Nanobody substitutions against a DUF2325 domain-containing protein

The target is a DUF2325 domain-containing protein from Priestia koreensis: MKKTVAIFGGDKESTYKQLGKKNGCDVLFHNGKARNGGTVKAFQPLVNKADFCIVLLGSIGHISQDLIKELGKELGKPVIFQPGKGVSAALRKGLELVEVV

The starting nanobody, numbered sequentially along its chain: QVQLQESGGGLVQAGGSLRLSCAASGRTSIIDRMGWFRQAPGKEREFVAAIKWSSGSTYDADSVKGRFAISRDNAKNTVYLQMNSLKPEDTAVYYCAAEAELTEGGLVIIIWYWGQGTQVTVSS

Predicted structure:
Amino acid sequence: MKKTVAIFGGDKESTYKQLGKKNGCDVLFHNGKARNGGTVKAFQPLVNKADFCIVLLGSIGHISQDLIKELGKELGKPVIFQPGKGVSAALRKGLELVEVV
Amino acid sequence: QVQLQESGGGLVQAGGSLRLSCAASGRTSIIDRMGWFRQAPGKEREFVAAIKWSSGSTYDADSVKGRFAISRDNAKNTVYLQMNSLKPEDTAVYYCAAEAELTEGGLVIIIWYWGQGTQVTVSS
């Protein structure tokens, strides 16, 4: 069954989706920015639909990072925190984690 | 790296009780929390209860508050779910889950390990 990743942070949505396509993975994207301090309504549907999440640490504020972390805990979804700009290693690792029988 | 073995499921009359057990083995030192999720047919998996390994603090879903209690036996690396006052709507497959934090290749990964599930059926 095709897996879905939610990627949070950065501004390279088309690049992330091309990388997902190359790896047989659907990509949901949010840049992690929120207005008026509240992002739960924006993040929850994405985390819920995804098989795992990637958070690009240098591209997303601490409030949003913490919300995604807590949503992962509440919904039982793996979350990978990537300190650099590249998504490839995190995507491959996440796919390994969710494709284990 | 972490294996979870559930037990204690079965068929019970409404108003009855069951106790589920989940024994963790393998690399148990990386576990931050253990707990239970459940999934009824045609519904999304939902959180039931969890216990933080270091503090013993417990967390319950509203739907089970006052009826279910989670506990652990530190010596046995085992968590228990005591289910009282069971209702037909509690019928589901109950999954033991362990949350762990890993660092690998410069990545910080929060991952879940899952048991295979145990069926709980509550008849009226």

All structures and effects on binding described here are computed predictions, not laboratory measurements.

The first candidate carries Val108Gln and Trp112Leu in the binder's CDR3 loop. Val108 pairs backbones with target Phe81, and Trp112 rests on target Lys73, Gly76 and Lys77. The variant is predicted to engage the target about as strongly as the parent sequence does. Gln108 keeps the pairing, which needs no particular side chain. Leu112 retains only Gly76, a loss perhaps offset by a new salt bridge from binder Glu101 to target Lys69.

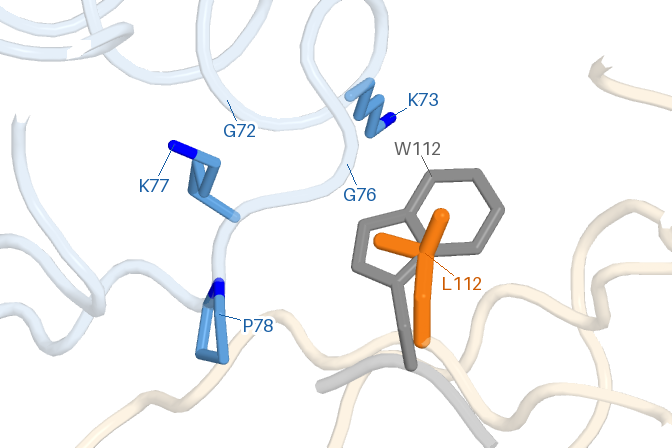
Trp112Leu, with the old side chain gray, the new one orange, and target residues including Lys73, Gly76 and Lys77 blue. Dashes in these pictures mark polar contacts in a single prediction; a bond that most other predictions lack is treated as absent in the text.

Next come Arg33Ser in CDR1 and Leu107Tyr in CDR3. Arg33 lies near the target's similarly charged Lys73, while Leu107 covers target Ile80, Gln82, Ala90 and Lys93. When both are introduced, the predicted complex is far weaker. The binder cannot be placed reliably, so no contacts explain the result.

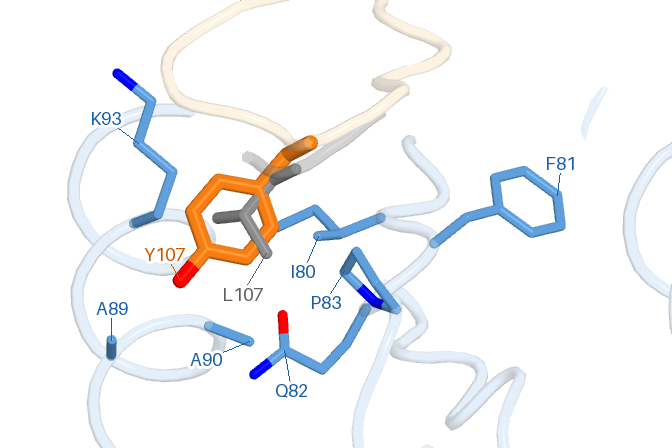
Leu107Tyr beside target Ile80, Gln82, Ala90 and Lys93.

Arg33Ser is then paired with Trp112Tyr, changing two neighbours of target Lys73. In prediction, this variant looks neither better nor worse than the parent sequence. Ser33 makes no lasting contact, Tyr112 keeps only Lys73, and binder Glu44 loses its hydrogen bond to target Asn48. A new hydrogen bond from binder Trp114 to the Lys73 backbone may compensate.

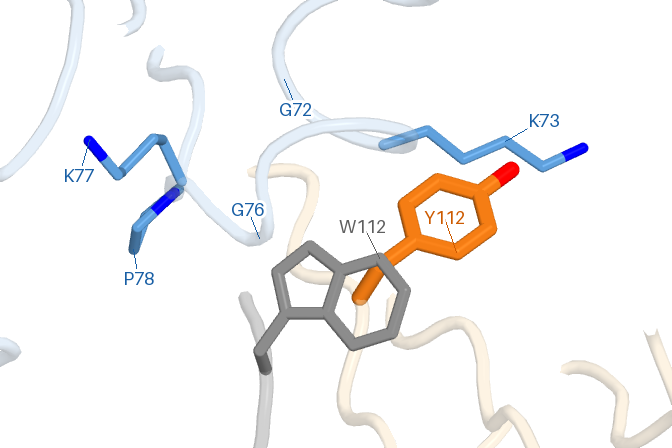
Trp112Tyr beside target Lys73, Gly76 and Lys77.

Leu107Tyr and Val108Ala alter the residues lying along target Ile80, Phe81 and Gln82. The modelled interaction is essentially undisturbed. Ala108 preserves the backbone pairing, Tyr107 gives up target Lys93, and binder Glu101 gains salt bridges to target Lys69 and Lys73. Leu107Tyr and Arg33Ser are thus each tolerated with another partner, suggesting that their effects depend on context.

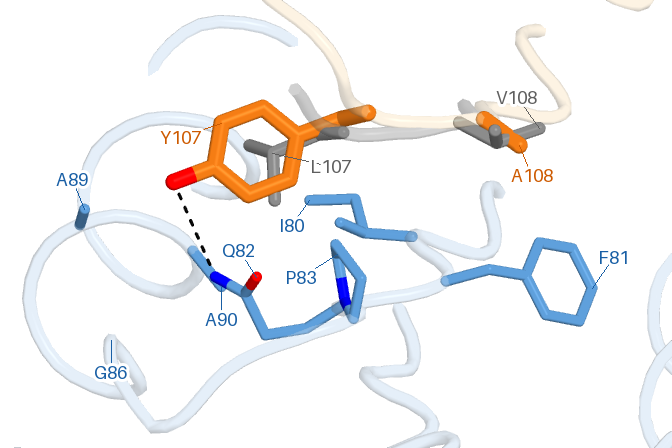
Leu107Tyr and Val108Ala beside target Ile80, Phe81, Gln82 and Ala90.

Glu99Gln and Gly106Asp both fall in CDR3, where Glu99 leans on target Lys73 and Gly106 grazes target Pro83. Grafting them onto the parent sequence greatly improves its predicted grip, and both are carried forward. Gln99 scarcely reaches Lys73, while Asp106 settles against Pro83. Replacing glycine may add contact surface and steady the loop, although neither substitution is tested alone.

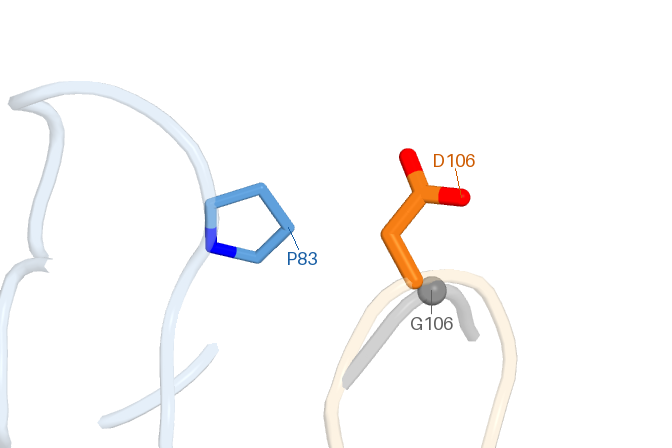
Gly106Asp beside target Pro83.

The new parent sequence receives Ile109Gln and Trp112Tyr. Ile109 sits against target Ile80 and Lys93, and Trp112 against target Lys73, Gly76 and Lys77. With these introduced, computed affinity falls sharply, and no dependable binding geometry emerges. Since Tyr112 is tolerated earlier, suspicion falls on placing a polar amide at the hydrophobic contact made by position 109.

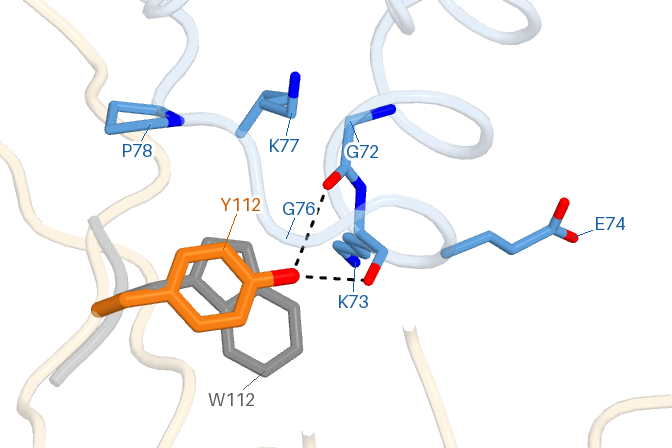
Trp112Tyr near target Gly72, Lys73, Gly76 and Lys77.

Asp106Phe and Ile109Asp replace the binder's contact with target Pro83 and its contact with target Ile80 and Lys93. The variant is expected to engage the target far less strongly than the parent sequence. Phe106 finds no stable partner. Asp109 forms a salt bridge with Lys93 and a hydrogen bond to the target's Phe81 backbone, but these may not repay the cost of stripping water from a carboxylate beside Ile80.

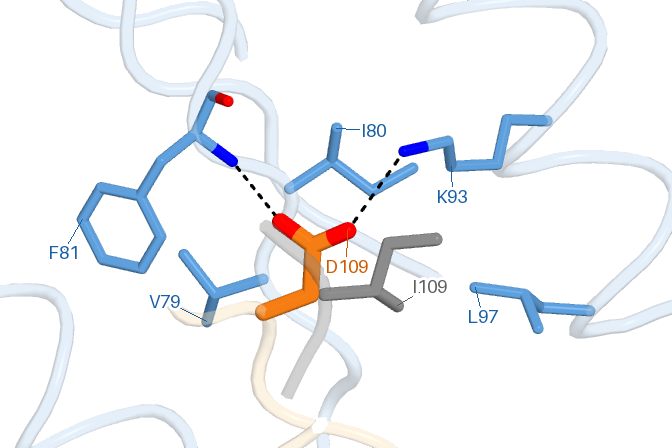
Ile109Asp beside target Ile80, Phe81 and Lys93.

Arg33Ser returns with Trp112Phe, again changing the residues around target Lys73. With this pair, the modelled complex is much weaker. Ser33 has no steady contact, Phe112 loses target Lys77, and binder framework residues Phe37 and Glu44 release target Gly76 and Asn48, respectively. Similar losses accompany Arg33Ser with Trp112Tyr at no cost, so the contacts explain this poorly.

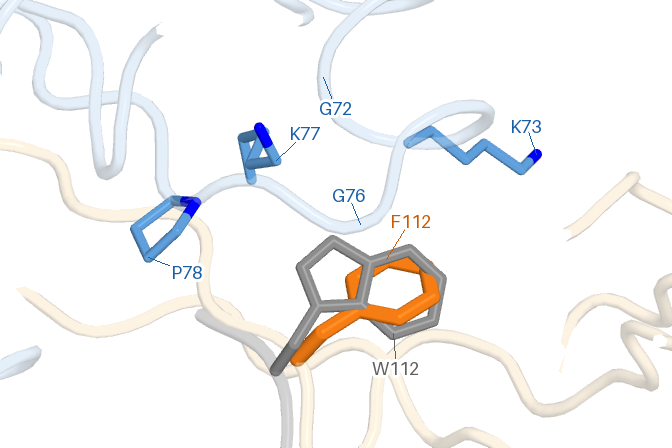
Trp112Phe beside target Lys73, Gly76 and Lys77.

Val108Leu and Ile109Leu reshape the side chains touching target Phe81, Ile80 and Lys93. The variant looks, by prediction, about as good a binder as the parent sequence, which is retained. Both leucines keep their predecessors' contacts, probably because they remain hydrophobic and similar in size.

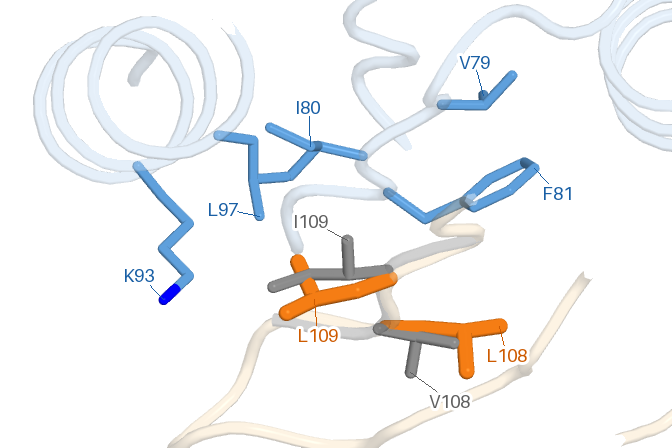
Val108Leu and Ile109Leu beside target Ile80, Phe81 and Lys93.

Another candidate combines Glu101Asp and Leu107Ile. Glu101 forms a salt bridge with target Lys69, and Leu107 spans target Ile80, Gln82, Ala90 and Lys93. The predicted interaction is reinforced, and this becomes the parent sequence. Asp101 pairs with target Lys73, which binder Gln99 and Ile110 also now touch, while Ile107 keeps only Gln82. A closer fit around Lys73 may outweigh the lost packing.

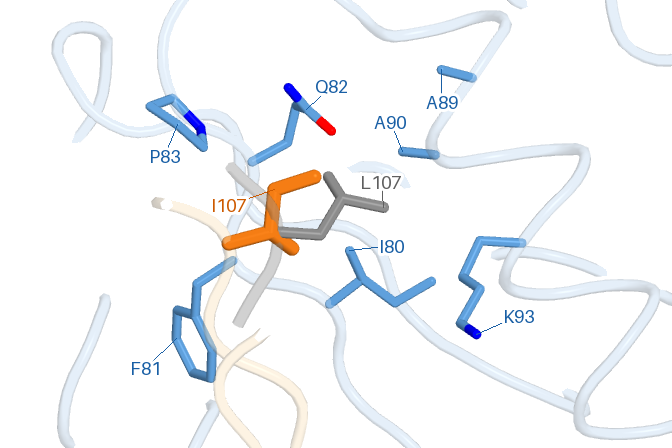
Leu107Ile beside target Ile80, Gln82, Ala90 and Lys93.

Asp106Val and Ile107Phe change the residues resting on target Pro83 and Gln82. Adding them leaves the computed grip about the same, and neither is kept. Val106 still meets Pro83, and Phe107 spreads over target Ile80, Gln82, Ala89, Ala90 and Lys93. Charge at 106 may be dispensable, or the broader packing may mask its loss.

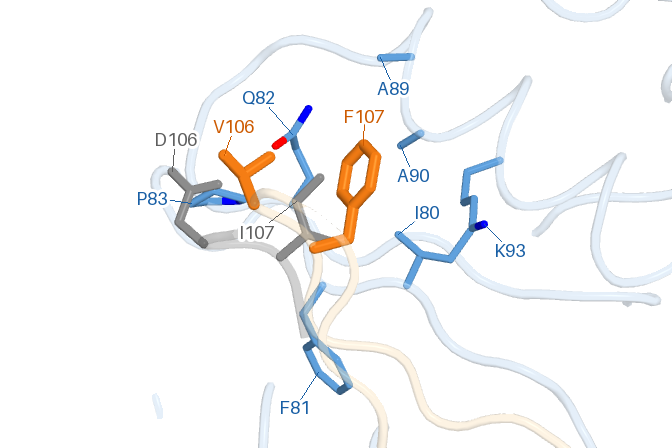
Asp106Val and Ile107Phe beside target Gln82, Pro83, Ala90 and Lys93.

Asp101Asn and Asp106Gly replace the acids that meet target Lys73 and Pro83. Predicted affinity drops steeply. Asn101 has no lasting contact, Gly106 only brushes Pro83, and binder Ile110 and Trp112 lose packing against target Val79 and Pro78, respectively. The missing salt bridge and a more flexible loop could both contribute.

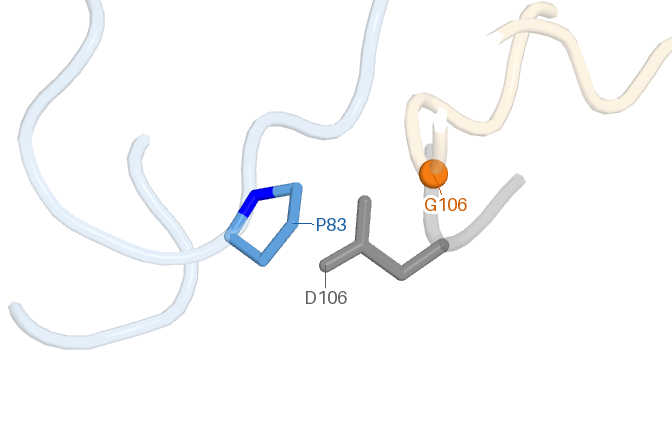
Asp106Gly beside target Pro83.

Asp32Asn, at a CDR1 residue that skims target Lys73, comes with Asp106Leu, at the contact with target Pro83. This variant is modelled to engage the target less strongly than the parent sequence. Asn32 makes no steady contact, Leu106 merely grazes target Phe81 and Pro83, and binder Asp101 loses its bridge to Lys73. Leucine may fit poorly, and removing acids may reduce attraction to this lysine-rich surface.

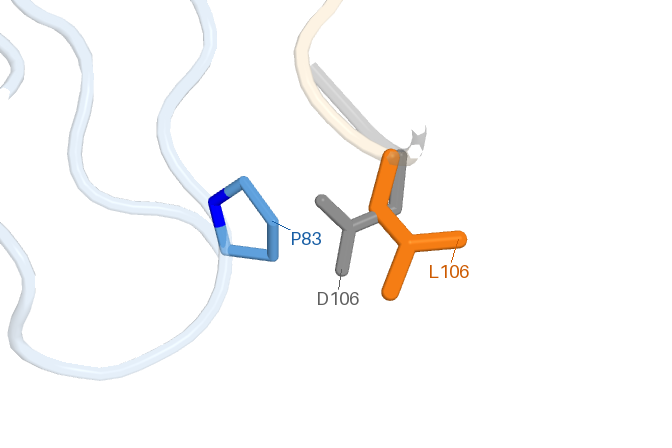
Asp106Leu beside target Pro83.

Ile107Leu restores the starting residue where isoleucine touches target Gln82, and Ile111Pro changes the contact with target Leu97. When they are introduced, the predicted complex is tighter, and both join the parent sequence. Leu107 covers target Ile80, Gln82, Ala89, Ala90 and Lys93, and Pro111 keeps Leu97, although binder Asp101 loses its salt bridge. Wider packing, a loop stiffened by proline, or both may be responsible.

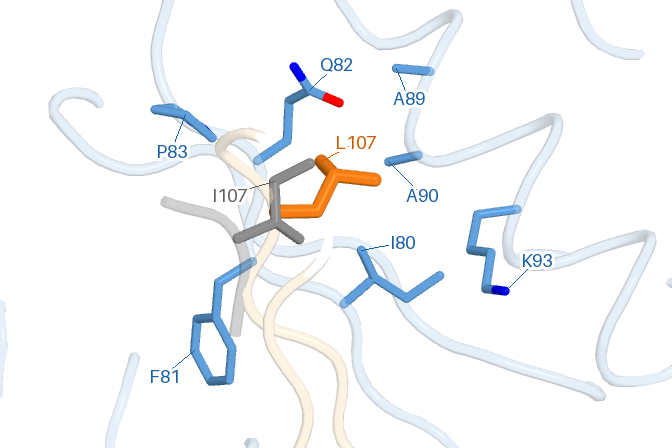
Ile107Leu beside target Ile80, Gln82, Ala89, Ala90 and Lys93.

Asp106Glu and Leu107Phe enlarge the residues on target Pro83 and on the patch around target Ala90. In prediction, this looks like a far worse binder than the parent sequence. Glu106 trades Pro83 for a hydrogen bond to target Gln82, Phe107 keeps leucine's partners, and binder Glu104 loses packing against target Lys93. Phe107 is tolerated alongside Val106, so the longer acid is the likelier cause.

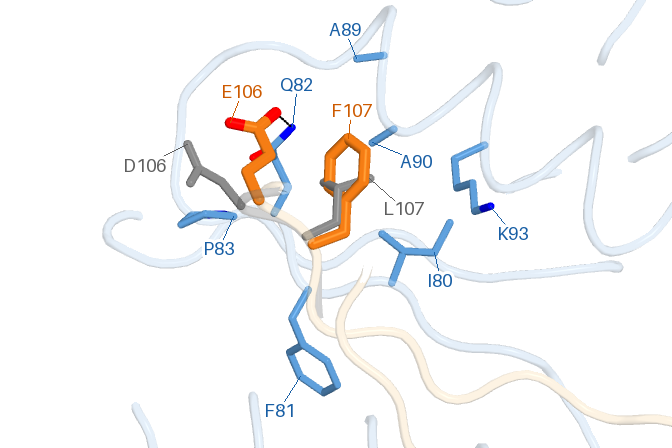
Asp106Glu and Leu107Phe beside target Gln82, Pro83 and Ala90.

Leu107Tyr and Ile109Val alter residues that share target Ile80 and Lys93. The computed interaction is severely undermined. Tyr107 leaves target Ala89, Ala90 and Lys93 for Pro83, while Val109 exchanges Lys93 for target Leu97. Both still touch Ile80, so reduced coverage of the target's Ala89 to Lys93 helix segment is a plausible reason.

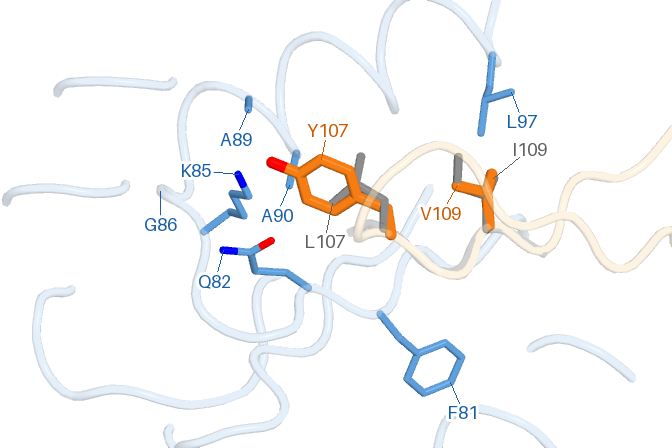
Leu107Tyr and Ile109Val near target Gln82, Ala89, Ala90 and Leu97.

The best design overall carries Glu99Gln, Glu101Asp, Gly106Asp and Ile111Pro, and is predicted to bind far better than the starting nanobody: QVQLQESGGGLVQAGGSLRLSCAASGRTSIIDRMGWFRQAPGKEREFVAAIKWSSGSTYDADSVKGRFAISRDNAKNTVYLQMNSLKPEDTAVYYCAAQADLTEGDLVIIPWYWGQGTQVTVSS

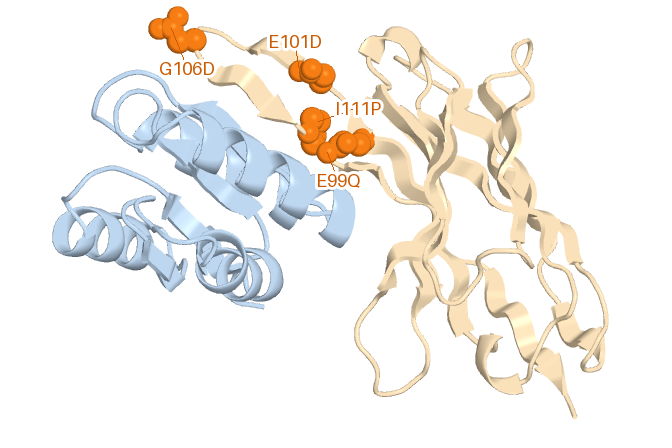
The final complex, with the target pale blue, the binder pale orange, and side chains that differ from the start as orange spheres.

The predictions favor a CDR3 that runs along the target's strand, with binder positions 108 and 110 bonded through the backbone to target Phe81 and Val79. Position 108 accepts varied side chains. Hydrophobic packing around target Ile80 and Lys93 is well served by leucine at 107 and isoleucine or leucine at 109. Position 106 suits a compact residue resting on target Pro83, such as aspartate, and proline fits at 111 against target Leu97. Binder Trp112 covers the target's helix end and loop from Gly72 to Pro78, supported by framework residues Phe37, Arg45 and Trp114.

The predictions disfavor polar or charged residues at 109, glycine or long side chains at 106, and removing binder acids near target Lys73. A new salt bridge or hydrogen bond does not ensure a gain. Because every candidate changes two residues, each of these single-position preferences remains an inference.